# A nanobody loop against an anti-sigma factor antagonist

The starting design is a nanobody (VHH) that sits against its target, an anti-sigma factor antagonist, by laying its long CDR3 loop across a mostly helical surface.

Target sequence: MDLSLSTRNVSGAGGDRTVVEVGGEIDVYTAPKLREQLVELVNDGSYHLVVDMEGVDFLDSTGLGVLVGGLKRVRAHEGSLRLVCNQERILKIFRITGLTKVFPIHQSVDEAVNAVD

Starting nanobody: EVQLVESGGGLVQPGGSLRLSCAASGRTSSIYVMAWYRQAPGKGRELVAGIFRGGSTNYADSVKGRFTISRDNAKNTLYLQMNSLRPEDTAVYYCAADFLDFTSLLLYTEEIYSYWGQGTLVTVSS

Folding the sequences together gives this model.
Amino acid sequence: MDLSLSTRNVSGAGGDRTVVEVGGEIDVYTAPKLREQLVELVNDGSYHLVVDMEGVDFLDSTGLGVLVGGLKRVRAHEGSLRLVCNQERILKIFRITGLTKVFPIHQSVDEAVNAVD
Amino acid sequence: EVQLVESGGGLVQPGGSLRLSCAASGRTSSIYVMAWYRQAPGKGRELVAGIFRGGSTNYADSVKGRFTISRDNAKNTLYLQMNSLRPEDTAVYYCAADFLDFTSLLLYTEEIYSYWGQGTLVTVSS
């Protein structure tokens, strides 16, 4: 039921990125908070995002929709949205929905901020 | 971009039939999935049916056996044949489309769809 969000700016080999640290459950009740955070960041000019999901305990289709919406928003500004996830049970959700082809998914924030496209 | 325009709505008696059309224009070759959603007065939008480029379909339980979704890729048009209409089918019907190759598990997630039409009203009443 709870969702925690925090942001920080990080410089890496691929440039500057805003890391959104997400903890808890992403579902129909909490996903709007994540959406609002992503929308606010893009509206403020942050077009290169890393969503750190290492603290995420639960993810449903509503949460997936918010992440896809965020990706589409940054791509409209020629930006990027990378995911950090190392939990097999969450990674399976991306596989069964077909979204591993859509998102760059990294095992750590360090990997995500230093990747070069 | 893609533009979607619905047509074919109207007033029909219970037990009647209607055929809805959704004409797609623009970068239609990028469309992978199309769907019909509907929104009854005072309710949220709900999936009615979806169809993928390869032809596979999915239907909401409430319309199975009564509605048939189809697409004509040459005309870039999506259809919904609605038979045995009931008063509870009264709603604004929306055409939706997206370019992502996602599985049927996401058909019910309206936020996933990039393109929406303006809707066409279907009223089922005596």

Residues are numbered sequentially along each chain, without an antibody numbering scheme. All structures and binding outcomes here are predictions, with no experimental measurements behind them.

Binder residues D98, F99, L100, I112 and S114 gather around target K72. Binder T103, L105 and L106 cover a patch formed by target L64, I96, T97 and L99. Salt bridges also join binder D101 to target K101 and binder E111 to target R35. Every replacement below lies in CDR3, and each mutant is made from and compared with the working design, the best one so far.

## Around target K72 and the neighbouring patch

Q: What does I to V at position 112 do to the starting nanobody?

A: It is predicted to impair binding, so the working design is unchanged. Binder I112 rests against target V68, while its backbone hydrogen-bonds to target K72. Valine is one carbon smaller and may cover V68 less well, but the mutant has no reliable pose in which to check this.

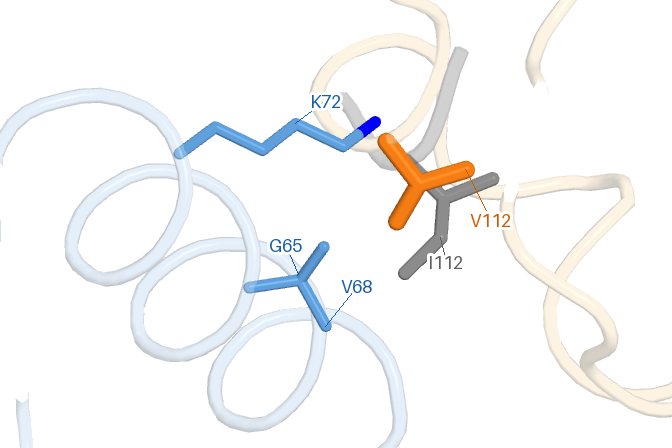
I to V at position 112, with the old side chain in gray, the new one in orange and target G65, V68 and K72 in blue. Throughout, dashed lines are the polar contacts of just the one model drawn; only those that persist from model to model count as bonds in the text.

Q: How does the binder fare with L to F at position 105 and S to N at position 114?

A: Predicted binding is weaker, and neither replacement is kept. Binder L105 lies against target I96, and binder S114 hydrogen-bonds to target K72. Both new side chains are larger and might crowd those partners, though the mutant's placement is uncertain and the effects cannot be separated.

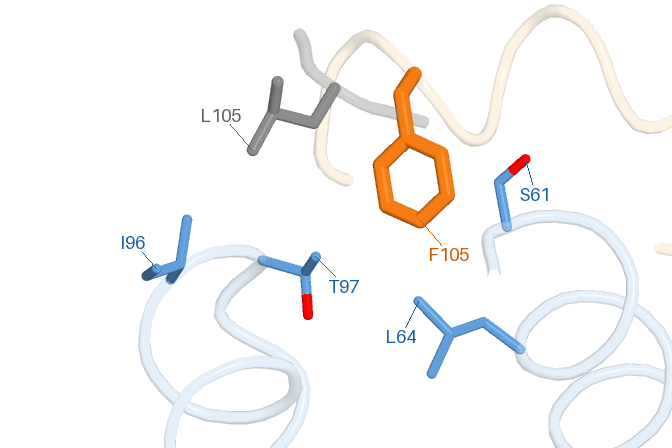
L to F at position 105, with target S61, L64, I96 and T97.

Q: What follows from F to Y at position 99?

A: This is expected to enhance affinity greatly, and Y99 enters the working design. Either ring lies against target K72, whose long hydrocarbon stem suits an aromatic neighbour. Tyrosine adds a hydroxyl, but no new target contact appears to explain so large a gain.

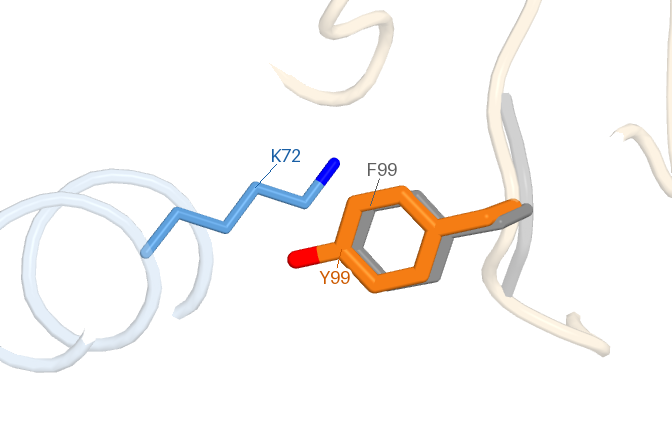
F to Y at position 99, beside target K72.

Q: What about L to V at position 106?

A: It is expected to hurt badly, so leucine stays. Binder L106 nestles among target L64, T97 and L99, a largely nonpolar group. The mutant cannot be placed with confidence; valine, shorter and branched nearer the backbone, probably cannot reach as far into this patch.

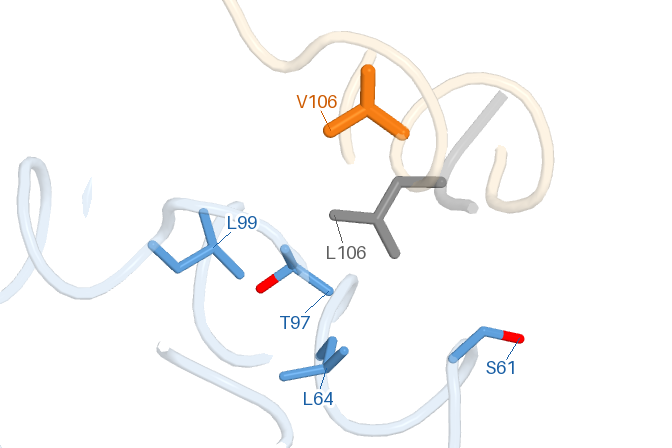
L to V at position 106, with target S61, L64, T97 and L99.

## The salt bridges to target lysines

Q: Does D to E at position 101 make a difference?

A: Yes, it is predicted to improve binding, and E101 is carried forward. The aspartate both touches target K101 and forms a salt bridge with it, whereas the glutamate keeps only the bridge. Extra length may let the charges pair more comfortably, but the contacts alone do not explain the gain.

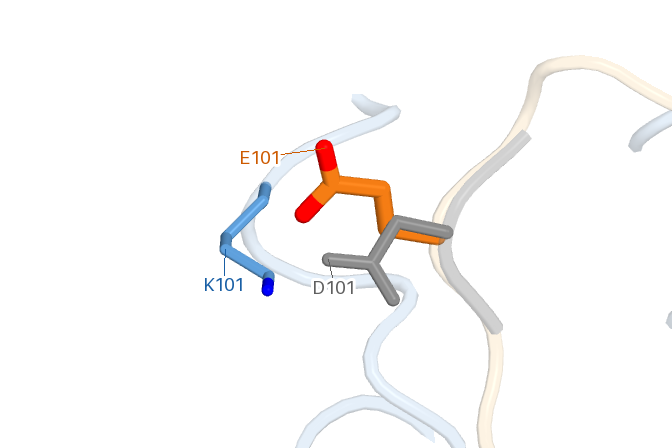
D to E at position 101, beside target K101.

Q: What happens when D to T at position 98 accompanies T to S at position 103?

A: Predicted binding is far weaker, and the pair is dropped. Binder D98 forms a salt bridge with target K72, which neutral threonine cannot do. Binder T103 hydrogen-bonds to the backbone of target I96 and T97 and leans on the latter; serine keeps its hydroxyl but lacks its methyl. No dependable pose emerges, and either loss could matter.

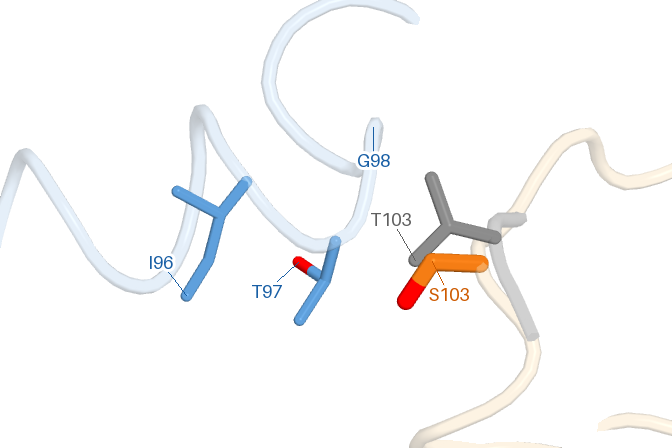
T to S at position 103, with target I96, T97 and G98.

Q: And D to E at position 98, on its own?

A: It is expected to reduce affinity sharply, so D98 remains. Glutamate still bridges to target K72, but binder Y99 loses its contact with that lysine. The longer acid may shift the lysine or the loop, suggesting that this site depends on geometry as well as charge.

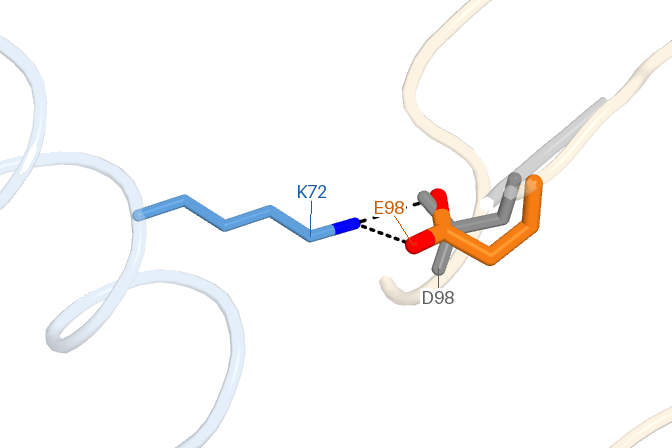
D to E at position 98, beside target K72.

## The nonpolar surface under the binder's leucines

Q: What is the effect of L to G at position 106?

A: The replacement is predicted to weaken binding severely and is set aside. In the working design, binder L106 contacts target S61, L64, T97 and L99. Glycine removes the side chain and loosens the backbone, and the model finds no convincing placement. Together with the valine mutant, this suggests that the patch needs leucine's bulk and reach.

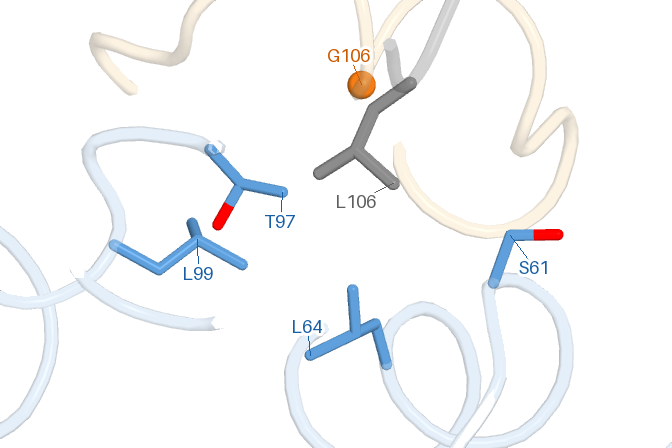
L to G at position 106, with target S61, L64, T97 and L99.

Q: How do L to G at position 105 and T to N at position 109 work together?

A: They are predicted to impair binding greatly, and neither is retained. Binder position 105 loses its contact with target I96 and only grazes target S61. Binder T109 merely brushes target S61 and G65, whereas asparagine hydrogen-bonds to the S61 backbone. The bridge from binder E101 to target K101 also disappears. The new hydrogen bond apparently cannot offset the other changes.

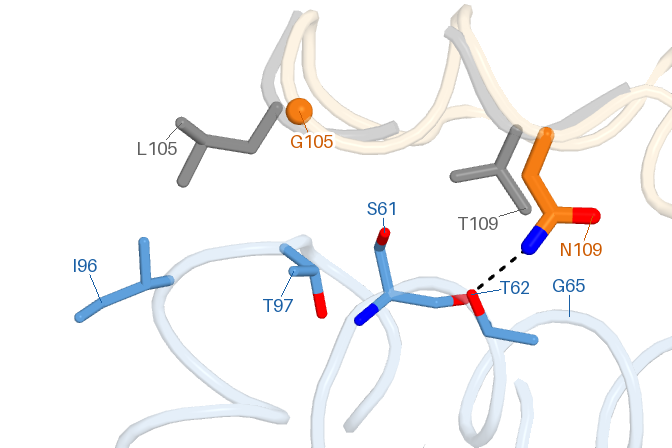
T to N at position 109 and L to G at position 105, with target S61, T62, G65, I96 and T97.

Q: What comes of L to H at position 100?

A: Predicted binding is much weaker, so the working design keeps leucine. Binder L100 fits against target K72 and V102. A flat, polar histidine is plausibly a poor match for a lysine stem and a valine, although the mutant's pose is unresolved.

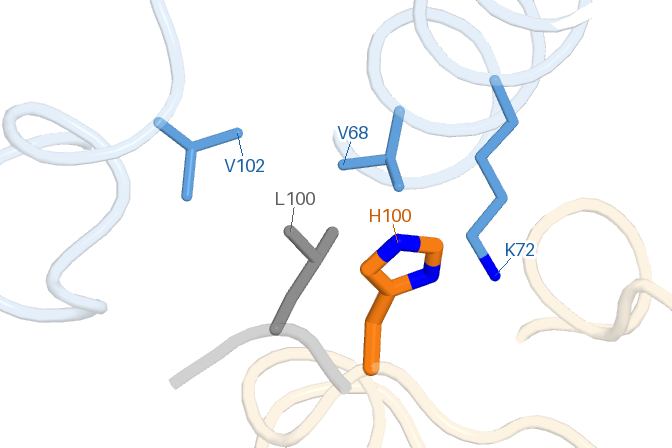
L to H at position 100, with target V68, K72 and V102.

## Along the target's K72 helix and across to T97

Q: What does D to W at position 98 bring?

A: It is expected to hurt a great deal and is discarded. Tryptophan can lie against a lysine, but it cannot reproduce the salt bridge to target K72 and needs much more room. With no trustworthy pose, lost charge and crowding both remain possible causes.

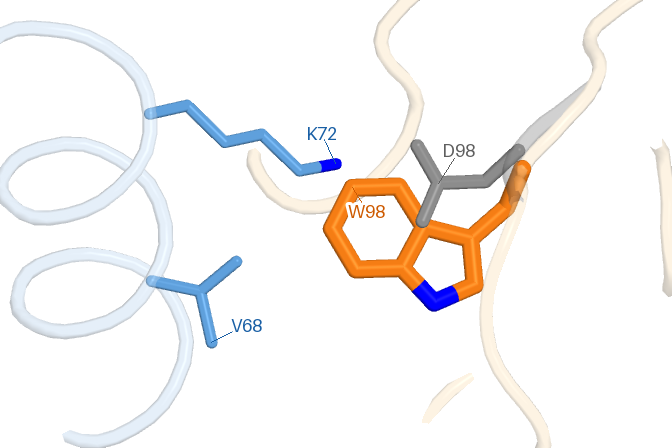
D to W at position 98, laid onto the earlier design's pose, with target V68 and K72.

Q: How does Y to D at position 99 fare alongside T to Y at position 103?

A: This mutant is expected to reduce affinity steeply, leaving the working design as it is. It removes the ring beside target K72 and puts a bulky one where binder T103 meets the backbone of target I96 and T97. Either could disrupt the fit, and the modelled complex is too uncertain to say which.

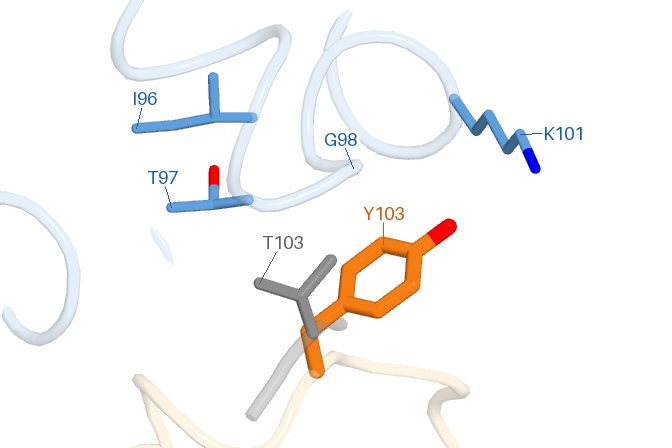
T to Y at position 103, with target I96, T97, G98 and K101.

Q: What if T to H at position 103 is paired with I to L at position 112?

A: Predicted binding is far weaker, and both are left behind. Histidine lacks the hydroxyl that binder T103 can offer the backbone of target I96, while leucine changes the branching next to target V68. No clear pose results. Every mutant altering T103 has fared poorly in prediction, but each carries another replacement too.

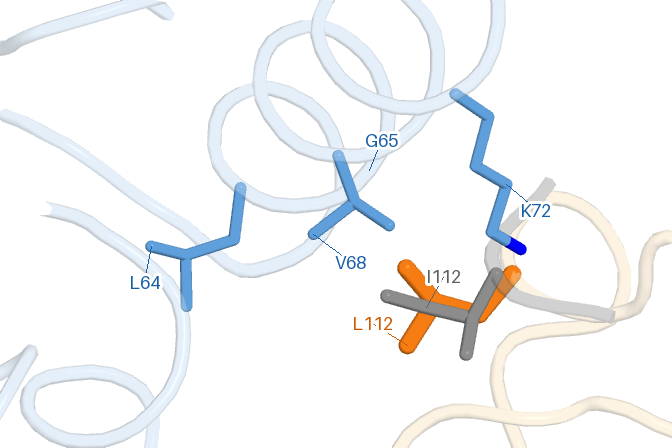
I to L at position 112, with target L64, G65, V68 and K72.

Q: Does T to H at position 109 matter?

A: It is predicted to impair binding severely, so threonine stays. Binder T109 only skims target S61 and G65, yet the mutant has no settled placement. Such light contacts explain little, though the space beside the helix may be too tight for a ring.

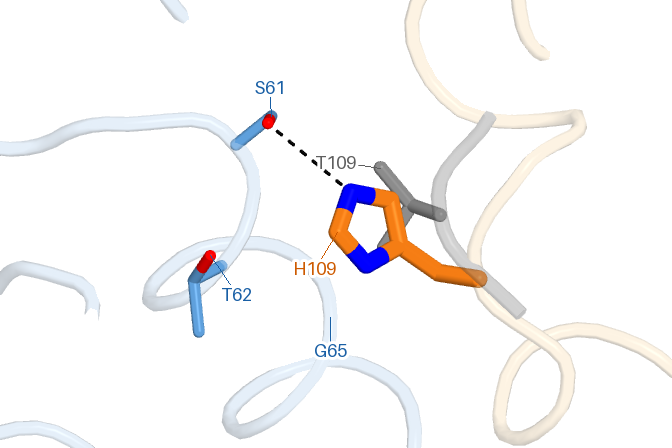
T to H at position 109, with target S61, T62 and G65.

Q: What results from Y to R at position 108 with I to V at position 112?

A: The pair is predicted to strengthen binding, and both join the working design. Neither residue at binder position 108 holds a steady target contact. Binder V112 preserves the contact with target V68 and the backbone hydrogen bond to target K72, while binder E111 gains a salt bridge to target R73.

Valine alone is predicted to hurt the starting design, so its smaller size seems to matter differently depending on the rest of the loop. Arginine may act indirectly, but it is not tested alone, and binder Y99 and E101 are now present too.

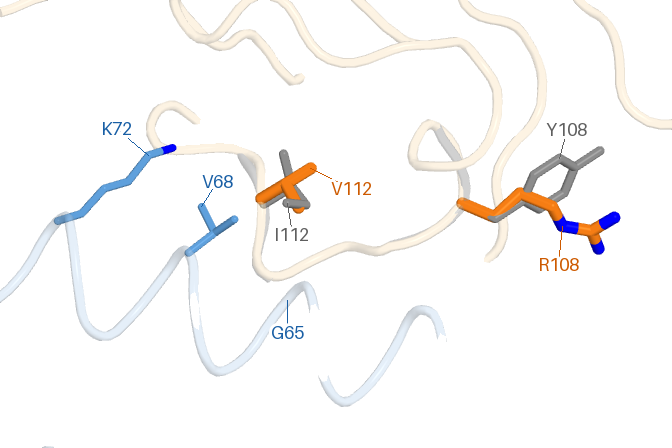
I to V at position 112 and Y to R at position 108, with target G65, V68 and K72.

Q: How does the binder respond to D to Y at position 98?

A: Predicted binding is much weaker, and aspartate is retained. Tyrosine trades the charge that pairs with target K72 for a large ring, and the mutant cannot be positioned reliably. All the replacements here are consistent with a need for a short acid.

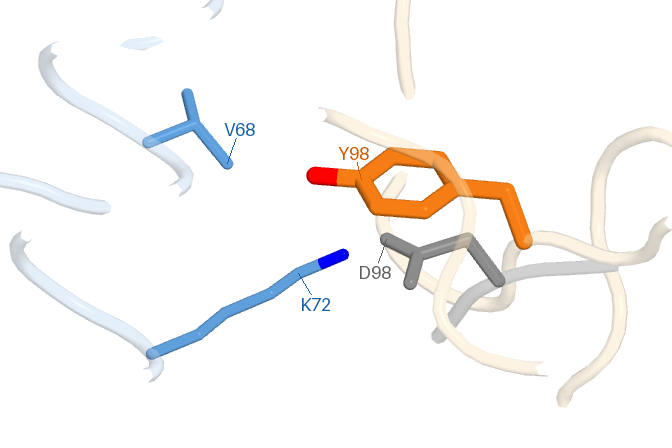
D to Y at position 98, with target V68 and K72.

## The whole interface

The best design carries F to Y at position 99, D to E at position 101, Y to R at position 108 and I to V at position 112. Its predicted binding is far stronger than the starting design's, and its interface is modelled with confidence.

Final nanobody: EVQLVESGGGLVQPGGSLRLSCAASGRTSSIYVMAWYRQAPGKGRELVAGIFRGGSTNYADSVKGRFTISRDNAKNTLYLQMNSLRPEDTAVYYCAADYLEFTSLLLRTEEVYSYWGQGTLVTVSS

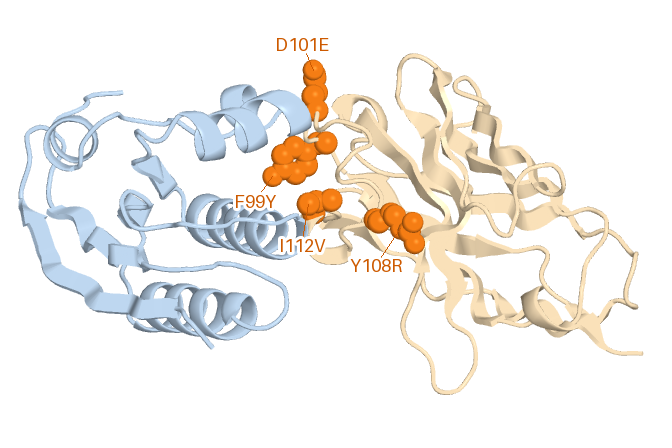
The final complex, with the target in pale blue, the binder in pale orange and the side chains that differ from the start as orange spheres.

Around target K72, the predictions favor a short acid at binder position 98, tyrosine over phenylalanine at 99, and a nonpolar leucine at 100. Binder S114 and the backbone at 112 add hydrogen bonds to the same lysine. The branched side chain at 112 covers target V68, with valine's suitability apparently depending on context.

On the neighbouring patch, they favor leucine at binder position 106 and probably at 105, with threonine at 103 meeting the target backbone. The evidence for 103, 105 and 114 comes only from paired replacements.

Binder E111, never varied, lies against target G65 and V66 and bridges target R35 and R73. Glutamate is favored over aspartate at binder position 101, although its bridge to target K101 is not among the final contacts.

The predictions argue against lengthening or neutralizing binder D98, shrinking L106, or placing histidine at 100 or 109. They favor side chains that match this surface in length and shape as well as in charge or nonpolar character.